A nanobody against Proline-rich protein 6

The surface of Proline-rich protein 6 covered by the starting nanobody combined short, mostly polar helices with strands bearing hydrophobic side chains. The binder met it mainly through its CDR2 loop, with CDR1 and CDR3 alongside.

Target sequence: MSTMSKLVEKKGSCHCGRVRFTVDLPTEVTVVDCNCSICQRKGGPHLIVSQSRFRLDPESDQFLTKYQFGTKTAQHFFCNVCGVHPFSIPRSNPDGWDLHVGCLEDVGDIQITVEPFDGQNWEQQRSLAHLSSES

Starting binder: QVQLVESGGGLVQAGGSLRLSCAASGFISDISAMAWYRQAPGKEREWVAAIFVNIELIRYADSVKGRFTISRDNAKNTVYLQMNSLKPEDTAVYYCNVYASVGGRKYGHYWGQGTQVTVSA

Folding the sequences together gives this model.
Amino acid sequence: MSTMSKLVEKKGSCHCGRVRFTVDLPTEVTVVDCNCSICQRKGGPHLIVSQSRFRLDPESDQFLTKYQFGTKTAQHFFCNVCGVHPFSIPRSNPDGWDLHVGCLEDVGDIQITVEPFDGQNWEQQRSLAHLSSES
Amino acid sequence: QVQLVESGGGLVQAGGSLRLSCAASGFISDISAMAWYRQAPGKEREWVAAIFVNIELIRYADSVKGRFTISRDNAKNTVYLQMNSLKPEDTAVYYCNVYASVGGRKYGHYWGQGTQVTVSA
């Protein structure tokens, strides 16, 4: 804790509110705009955080369906009532969480920088491990 | 109603191990999630580990990852916390929580009364 930035607690959810989570964020974040096939269909940028910063409401478990494909490395979760994909455990950061920014609430006080990521050419991309290594 | 009873706490030297159990009684129809929390003196209750049953996911707080293992038995009504390589910082009252449906009713949170774990230097 001695080196961490100031964190604020934010809430997030799917559209119907059945899937809920909280996350601790700094006031400035970098989000990823990935062009891989699943990210194109989800739309919008996503925010990678460490496991310690993310808390899934236990009530949400029954409303989540897990989707995997290909190597089955990434775990994609969607609300089985409203269909929104609020988060995943991404291939790039299996030790963390990847949050759909559109599912975060009250983020007007967070400065967001969007960085592209060429997920169609994944093997040639730089590591994103630093985005989930912060506690 | 549902009652959760934690057991297995006690006094242990640093580096030692304890296994906590949480037995649920009552007419549980379904369990969605199981978790352990802890509260040290003068601190807020903090999450330690969880099993999300439907999505088949187990998660740990960073402070216990690699040292603690959460599990459940085949009957679904007992959750365990194996605590290895214990440190004085792990000293706390440990609480079990389940999110469950009882008697086919709406899901709710059920808490145990806690079991003390004390780790001496």
């Amino acid at each position: 804790m001695s080196t961490m930035s100031k964190l604020v607690e934010k809430k997030g959810s799917c559209h119907c509110g059945r899937v809920r989570f909280t996350v601790d964020l700094p006031t400035e974040v970098t989000v990823v705009d990935c062009n891989c096939s699943i990210c194109q269909r989800k739309g919008g940028p996503h925010l990678i955080v460490s496991q310690s910063r993310f808390r899934l409401d236990p009530e949400s478990d029954q409303f989540l369906t897990k989707y995997q494909f290909g190597t089955k490395t990434a775990q994609h979760f969607f609300c089985n009532v409203c269909g929104v994909h609020p988060f995943s455990i991404p291939r790039s950061n299996p030790d963390g969480w990847d949050l759909h920014v559109g599912c975060l609430e009250d983020v007007g006080d967070i400065q967001i920088t969007v960085e592209p990521f060429d997920g169609q050419n994944w093997e040639q991309q730089r590591s994103l491990a630093h985005l989930s290594s912060e506690s | 109603q549902v009652q959760l009873v934690e057991s297995g706490g006690g006094l242990v030297q640093a580096g030692g191990s304890l296994r906590l159990s949480c037995a649920a009684s009552g007419f549980i129809s379904d369990i969605s999630a199981m978790a352990w929390y802890r509260q040290a003196p003068g601190k807020e209750r903090e999450w330690v580990a969880a099993i999300f049953v439907n999505i088949e996911l187990i998660r740990y707080a960073d402070s216990v990852k690699g040292r603690f293992t959460i599990s459940r038995d085949n009957a679904k009504n007992t959750v365990y916390l194996q605590m290895n390589s214990l440190k004085p910082e792990d000293t706390a009252v440990y609480y079990c929580n389940v999110y469950a449906s009882v008697g086919g009713r709406k899901y709710g949170h059920y808490w145990g009364q806690g079991t003390q774990v004390t780790v001496s230097a």

All structures and outcomes here were computed, with each effect judged by comparing predicted interfaces, and nothing was measured. Numbering runs sequentially along each chain and follows no antibody scheme. Each design was made from, and compared with, the best so far, called the template.

The first design carried Asn54→Phe + Ile55→Met + Arg59→Phe, all in CDR2. Asn54 had hydrogen-bonded to the backbone of target Asp61 and Leu64, Ile55 had packed against target Leu64 and Phe77, and Arg59 had hydrogen-bonded to target Gln51. The design was predicted to bind worse and had no dependable pose. Phenylalanine side chains cannot make those hydrogen bonds, which may have contributed.

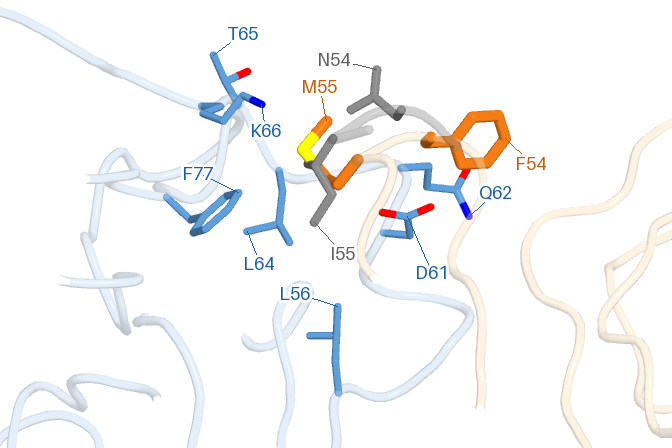
Ile55→Met and Asn54→Phe near target Asp61, Leu64 and Phe77, with old side chains gray, new ones orange and target residues blue. In every panel, a dashed line is a polar contact in that particular model; a bond that most other predictions lack is treated as absent in the text.

Next came Ser32→Arg + Leu57→Met + Arg59→Asp. Ser32, in CDR1, had hydrogen-bonded to target Asp61, while Leu57 and Arg59 both rested on target Trp97. The set was predicted to weaken binding. The model could not place this binder reliably, but a short, acidic aspartate seemed a poor stand-in for arginine against an aromatic ring.

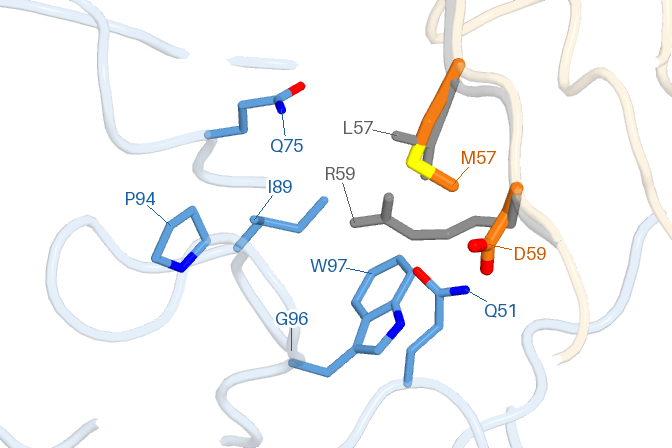
Arg59→Asp and Leu57→Met, laid onto the template's pose, near target Gln51, Ile89 and Trp97.

In Phe52→Lys + Ile55→Gln + His109→Arg, the old Phe52 had lain against target Leu56 and Asp61, Ile55 against target Leu64 and Phe77, and CDR3's His109 against target Pro58 and Glu59. By the model, this design was far less likely to bind. Its position was unresolved, plausibly because two polar side chains now faced hydrophobic ground.

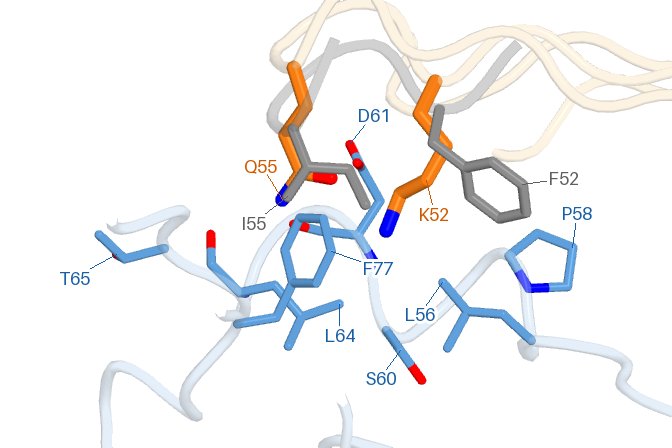
Ile55→Gln and Phe52→Lys, laid onto the template's pose, near target Leu56, Leu64 and Phe77.

Ser29→Leu + Ser32→Leu + Ile55→Val altered a CDR1 serine with no steady contact, the serine bonded to target Asp61, and the isoleucine on target Leu64 and Phe77. It was predicted to bind better and became the template. Leu29 stayed out of contact, while Leu32 packed against target Glu59 and Gln62. Val55 kept isoleucine's contacts and added a backbone hydrogen bond to target Lys66, and binder Leu57 shifted from target Ile89 to Phe77. The smaller valine may have let the loop settle closer, though its share could not be separated from the leucines'.

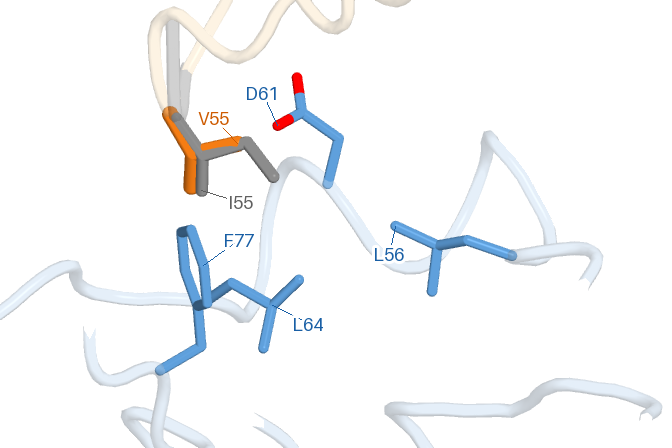
Ile55→Val near target Leu56, Asp61, Leu64 and Phe77.

Arg59→Tyr + Arg105→Glu followed. In this template Arg59 lay on target Trp97 and hydrogen-bonded to target Gln51 and the backbone of target Pro94, Asp95 and Gly96, whereas Arg105 in CDR3 had no steady partner. The pair was predicted to strengthen binding and was carried forward. Tyr59 packed against target Gln51, Phe54 and Trp97 and hydrogen-bonded to the backbone of target Leu56. Its ring and hydroxyl plausibly suited this mixed aromatic and polar site, although Glu105, still without contacts, might have acted indirectly.

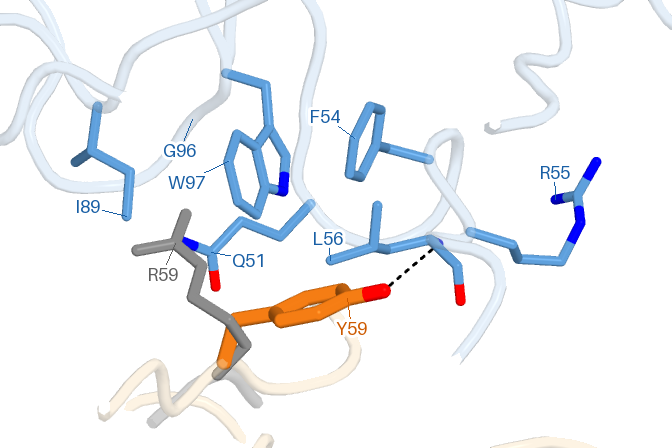
Arg59→Tyr near target Gln51, Phe54, Leu56 and Trp97.

Val55→Lys + Leu57→Met + His109→Asn replaced the valine on target Leu64 and Phe77, the leucine on target Phe77 and Trp97, and a histidine that only grazed target Pro58. The design was predicted to bind far worse, and no trustworthy pose emerged. Lysine was a natural suspect, since burying a charge against nonpolar residues is costly.

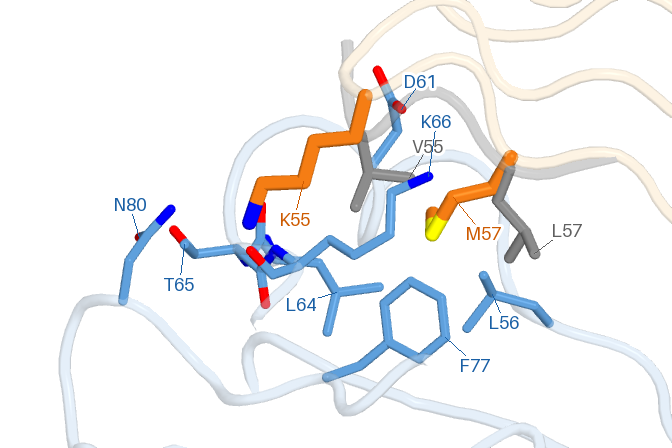
Val55→Lys and Leu57→Met, laid onto the template's pose, near target Leu64, Lys66 and Phe77.

The next design was Leu32→Glu + Leu57→Arg. Leu32 by now only brushed the target around Glu59 and Asp61, while Leu57 sat on target Phe77 and Trp97. The substitutions were predicted to weaken binding greatly. With no clear pose, the possible causes were repulsion between glutamate and the acidic helix, and arginine's charge in a hydrophobic spot.

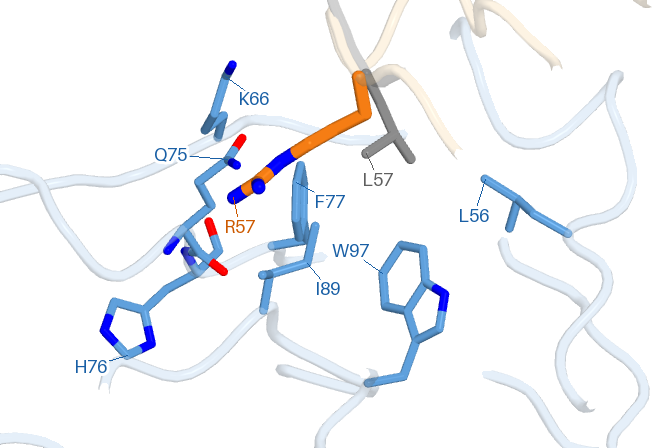
Leu57→Arg, laid onto the template's pose, near target Phe77, Ile89 and Trp97.

Val55→Leu + Tyr59→Asp changed the residues packed on target Leu64 and Phe77 and on target Phe54 and Trp97, respectively. The model made this design much less likely to bind and found no convincing placement. Aspartate gave up the aromatic packing, and leucine, though hydrophobic, may have been the wrong shape for valine's niche.

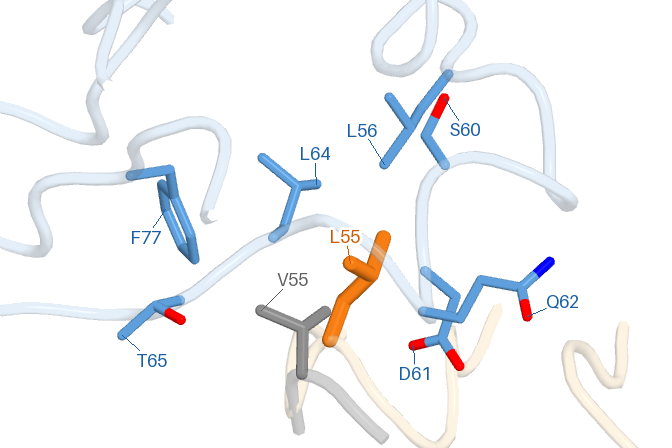
Val55→Leu, laid onto the template's pose, near target Leu56, Leu64 and Phe77.

Leu32→Ser + Phe52→Trp + Val55→Ile restored two starting residues and enlarged the ring that had touched target Leu56, Pro58 and Asp61. Leu32 had skimmed the acidic helix, and Val55 had met target Leu64 and Phe77. Predicted binding was far worse, with no reliable pose. Tryptophan may have crowded the site, but the reversions also undid two substitutions from an earlier gain.

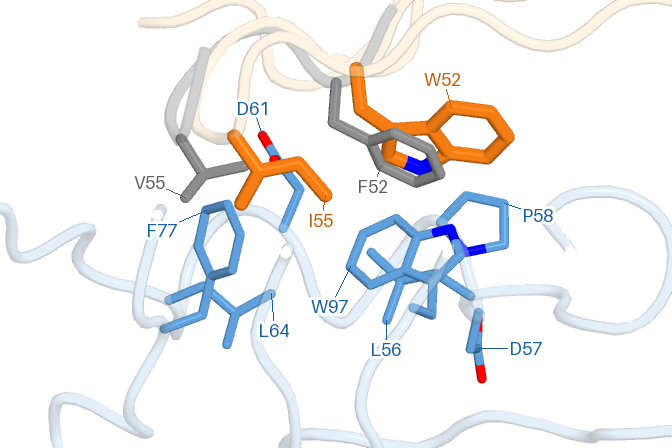
Val55→Ile and Phe52→Trp near target Leu56, Pro58, Leu64 and Phe77.

Leu32→Ser + Tyr59→Arg + Lys106→Glu exchanged that lightly touching leucine, the tyrosine on target Phe54 and Trp97, and a CDR3 lysine with no steady contact. This design was predicted to bind much worse and could not be placed with confidence. The contacts offered little explanation, since arginine had occupied this site in earlier templates.

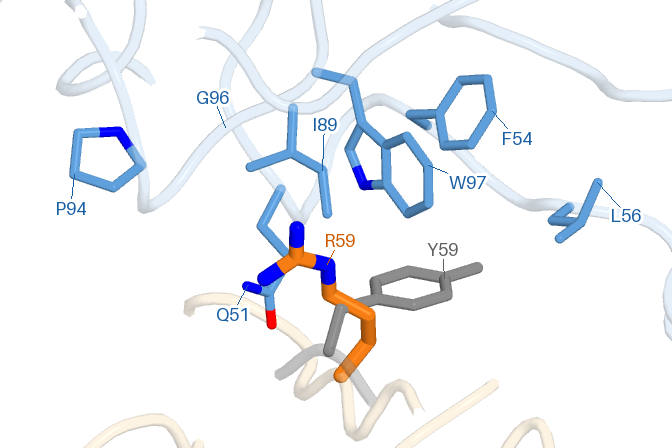
Tyr59→Arg near target Gln51, Phe54, Gly96 and Trp97.

Another design combined Tyr59→Arg + Tyr99→Phe + Ser101→Arg. Tyr59 had its contacts around target Trp97. In CDR3, Tyr99 had packed on target Pro58 and Glu59 and hydrogen-bonded to the latter, while Ser101 had no steady partner. The combination was predicted to strengthen binding and became the template. Arg59 regained its hydrogen bonds to target Gln51 and the backbone of target Pro94 through Gly96. Phe99 kept the packing without the hydrogen bond, and Arg101 made no steady contact. No single substitution could be credited, but the result suggested that the previous design had suffered from Ser32 or Glu106 more than from Arg59.

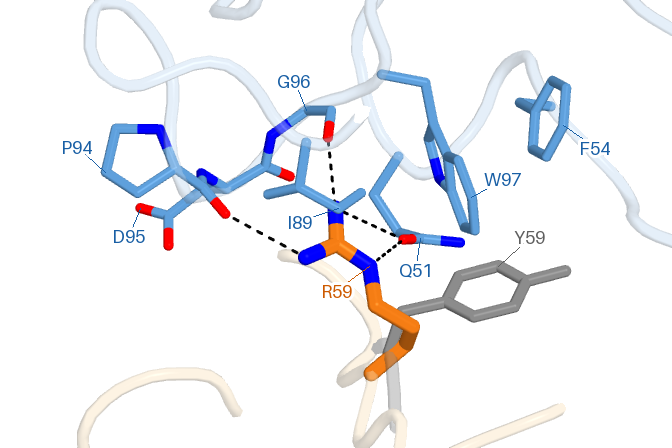
Tyr59→Arg near target Gln51, Pro94, Asp95, Gly96 and Trp97.

Val53→Tyr + Asn54→Val altered two CDR2 residues whose backbones hydrogen-bonded to target Asp61. Asn54 also bonded to the backbone of target Asp61 and Leu64. By the model, the design was far less likely to bind, and its pose was uncertain. Valine lacks asparagine's amide and restricts the backbone more, so the loop may have lost its grip.

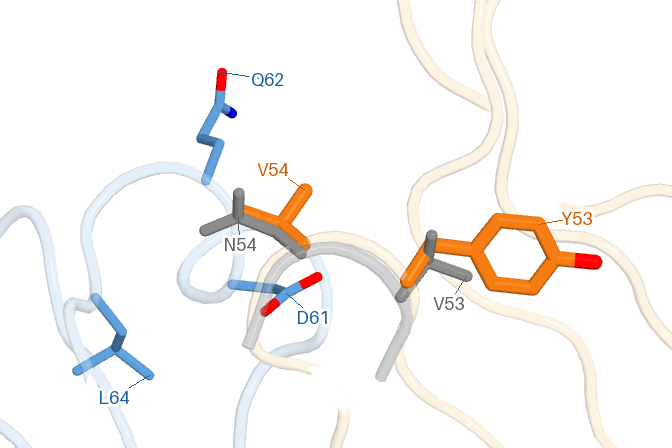
Asn54→Val and Val53→Tyr, laid onto the template's pose, near target Asp61, Gln62 and Leu64.

Val53→Phe + Arg59→Ser replaced the same valine at target Asp61 and the arginine spanning target Gln51 and the loop before Trp97. It was predicted to bind far worse. Phe53 hardly reached target Asp61, and its backbone hydrogen bond was gone. Ser59 still touched target Gln51 and Trp97 but made none of arginine's hydrogen bonds, probably being too short. Either loss could have mattered.

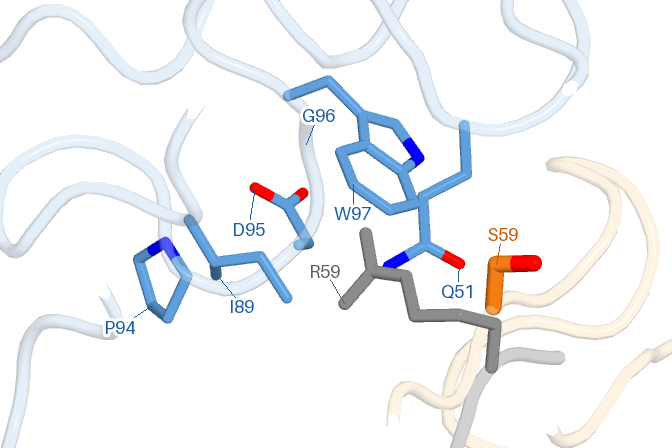
Arg59→Ser near target Gln51, Pro94, Asp95, Gly96 and Trp97.

In Leu32→Lys + Phe52→Tyr + Val53→Asn, the leucine had packed on target Glu59 and Gln62, the phenylalanine on target Leu56, Pro58 and Asp61, and the valine had bonded to that aspartate through its backbone. The set was predicted to weaken binding sharply, leaving no credible pose. Any attraction between lysine and the acidic helix apparently did not make up for changing three nonpolar residues.

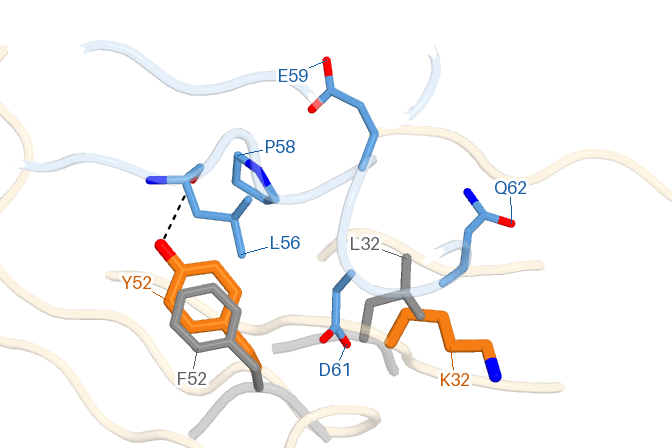
Phe52→Tyr and Leu32→Lys near target Leu56, Pro58, Glu59, Asp61 and Gln62.

Leu32→Ser + Phe52→Tyr + Phe99→Tyr put hydroxyls at three positions that had packed around target Pro58 and Glu59. The design was predicted to bind far worse. Ser32 hydrogen-bonded to the backbone of target Pro58 and Tyr99 to target Glu59, but Leu32's packing was gone and Tyr52 lost touch with target Pro58. The new hydrogen bonds, which must compete with water, probably did not repay the lost nonpolar contact.

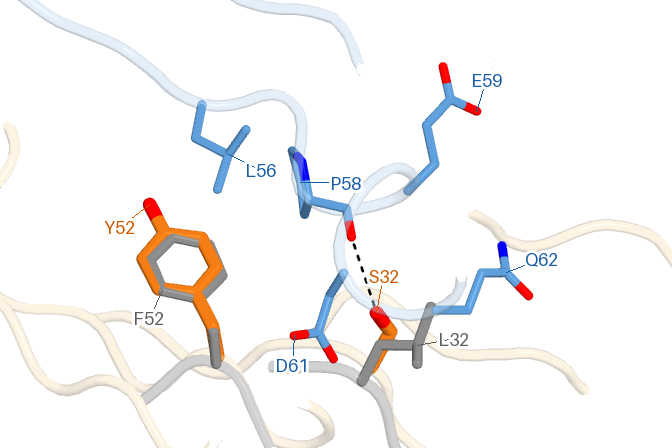
Phe52→Tyr and Leu32→Ser near target Leu56, Pro58, Glu59, Asp61 and Gln62.

The best design overall was therefore the template formed by Tyr59→Arg + Tyr99→Phe + Ser101→Arg. Relative to the start it carried Ser29→Leu + Ser32→Leu + Ile55→Val + Tyr99→Phe + Ser101→Arg + Arg105→Glu. It was predicted to bind far better than the starting binder, with a confidently modelled interface.

Final binder: QVQLVESGGGLVQAGGSLRLSCAASGFILDILAMAWYRQAPGKEREWVAAIFVNVELIRYADSVKGRFTISRDNAKNTVYLQMNSLKPEDTAVYYCNVFARVGGEKYGHYWGQGTQVTVSA

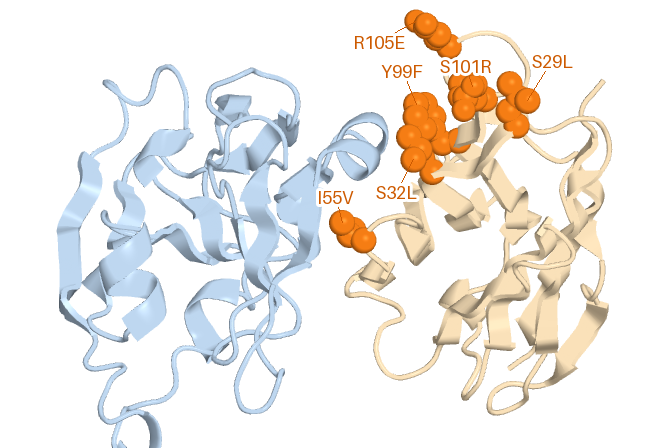
The whole final complex, with the target pale blue, the binder pale orange and side chains that differ from the start as orange spheres.

For this target, the predictions favored a binder anchored by CDR2. Its Val53 and Asn54 hydrogen-bonded around target Asp61, while Phe52, a compact Val55 and Leu57 covered target Leu56, Leu64, Phe77 and Trp97. Binder position 59 suited a large side chain able both to pack and to hydrogen-bond, either arginine or tyrosine. Beside target Pro58, Glu59 and Gln62, the predictions favored nonpolar Leu32 and an aromatic ring at binder position 99. They disfavored designs with polar or charged residues at binder positions 32, 52, 55 or 57, aromatic rings at 53, replacements for Asn54, or short side chains at 59. Because substitutions always came in groups, these preferences were inferred from recurring patterns and never isolated.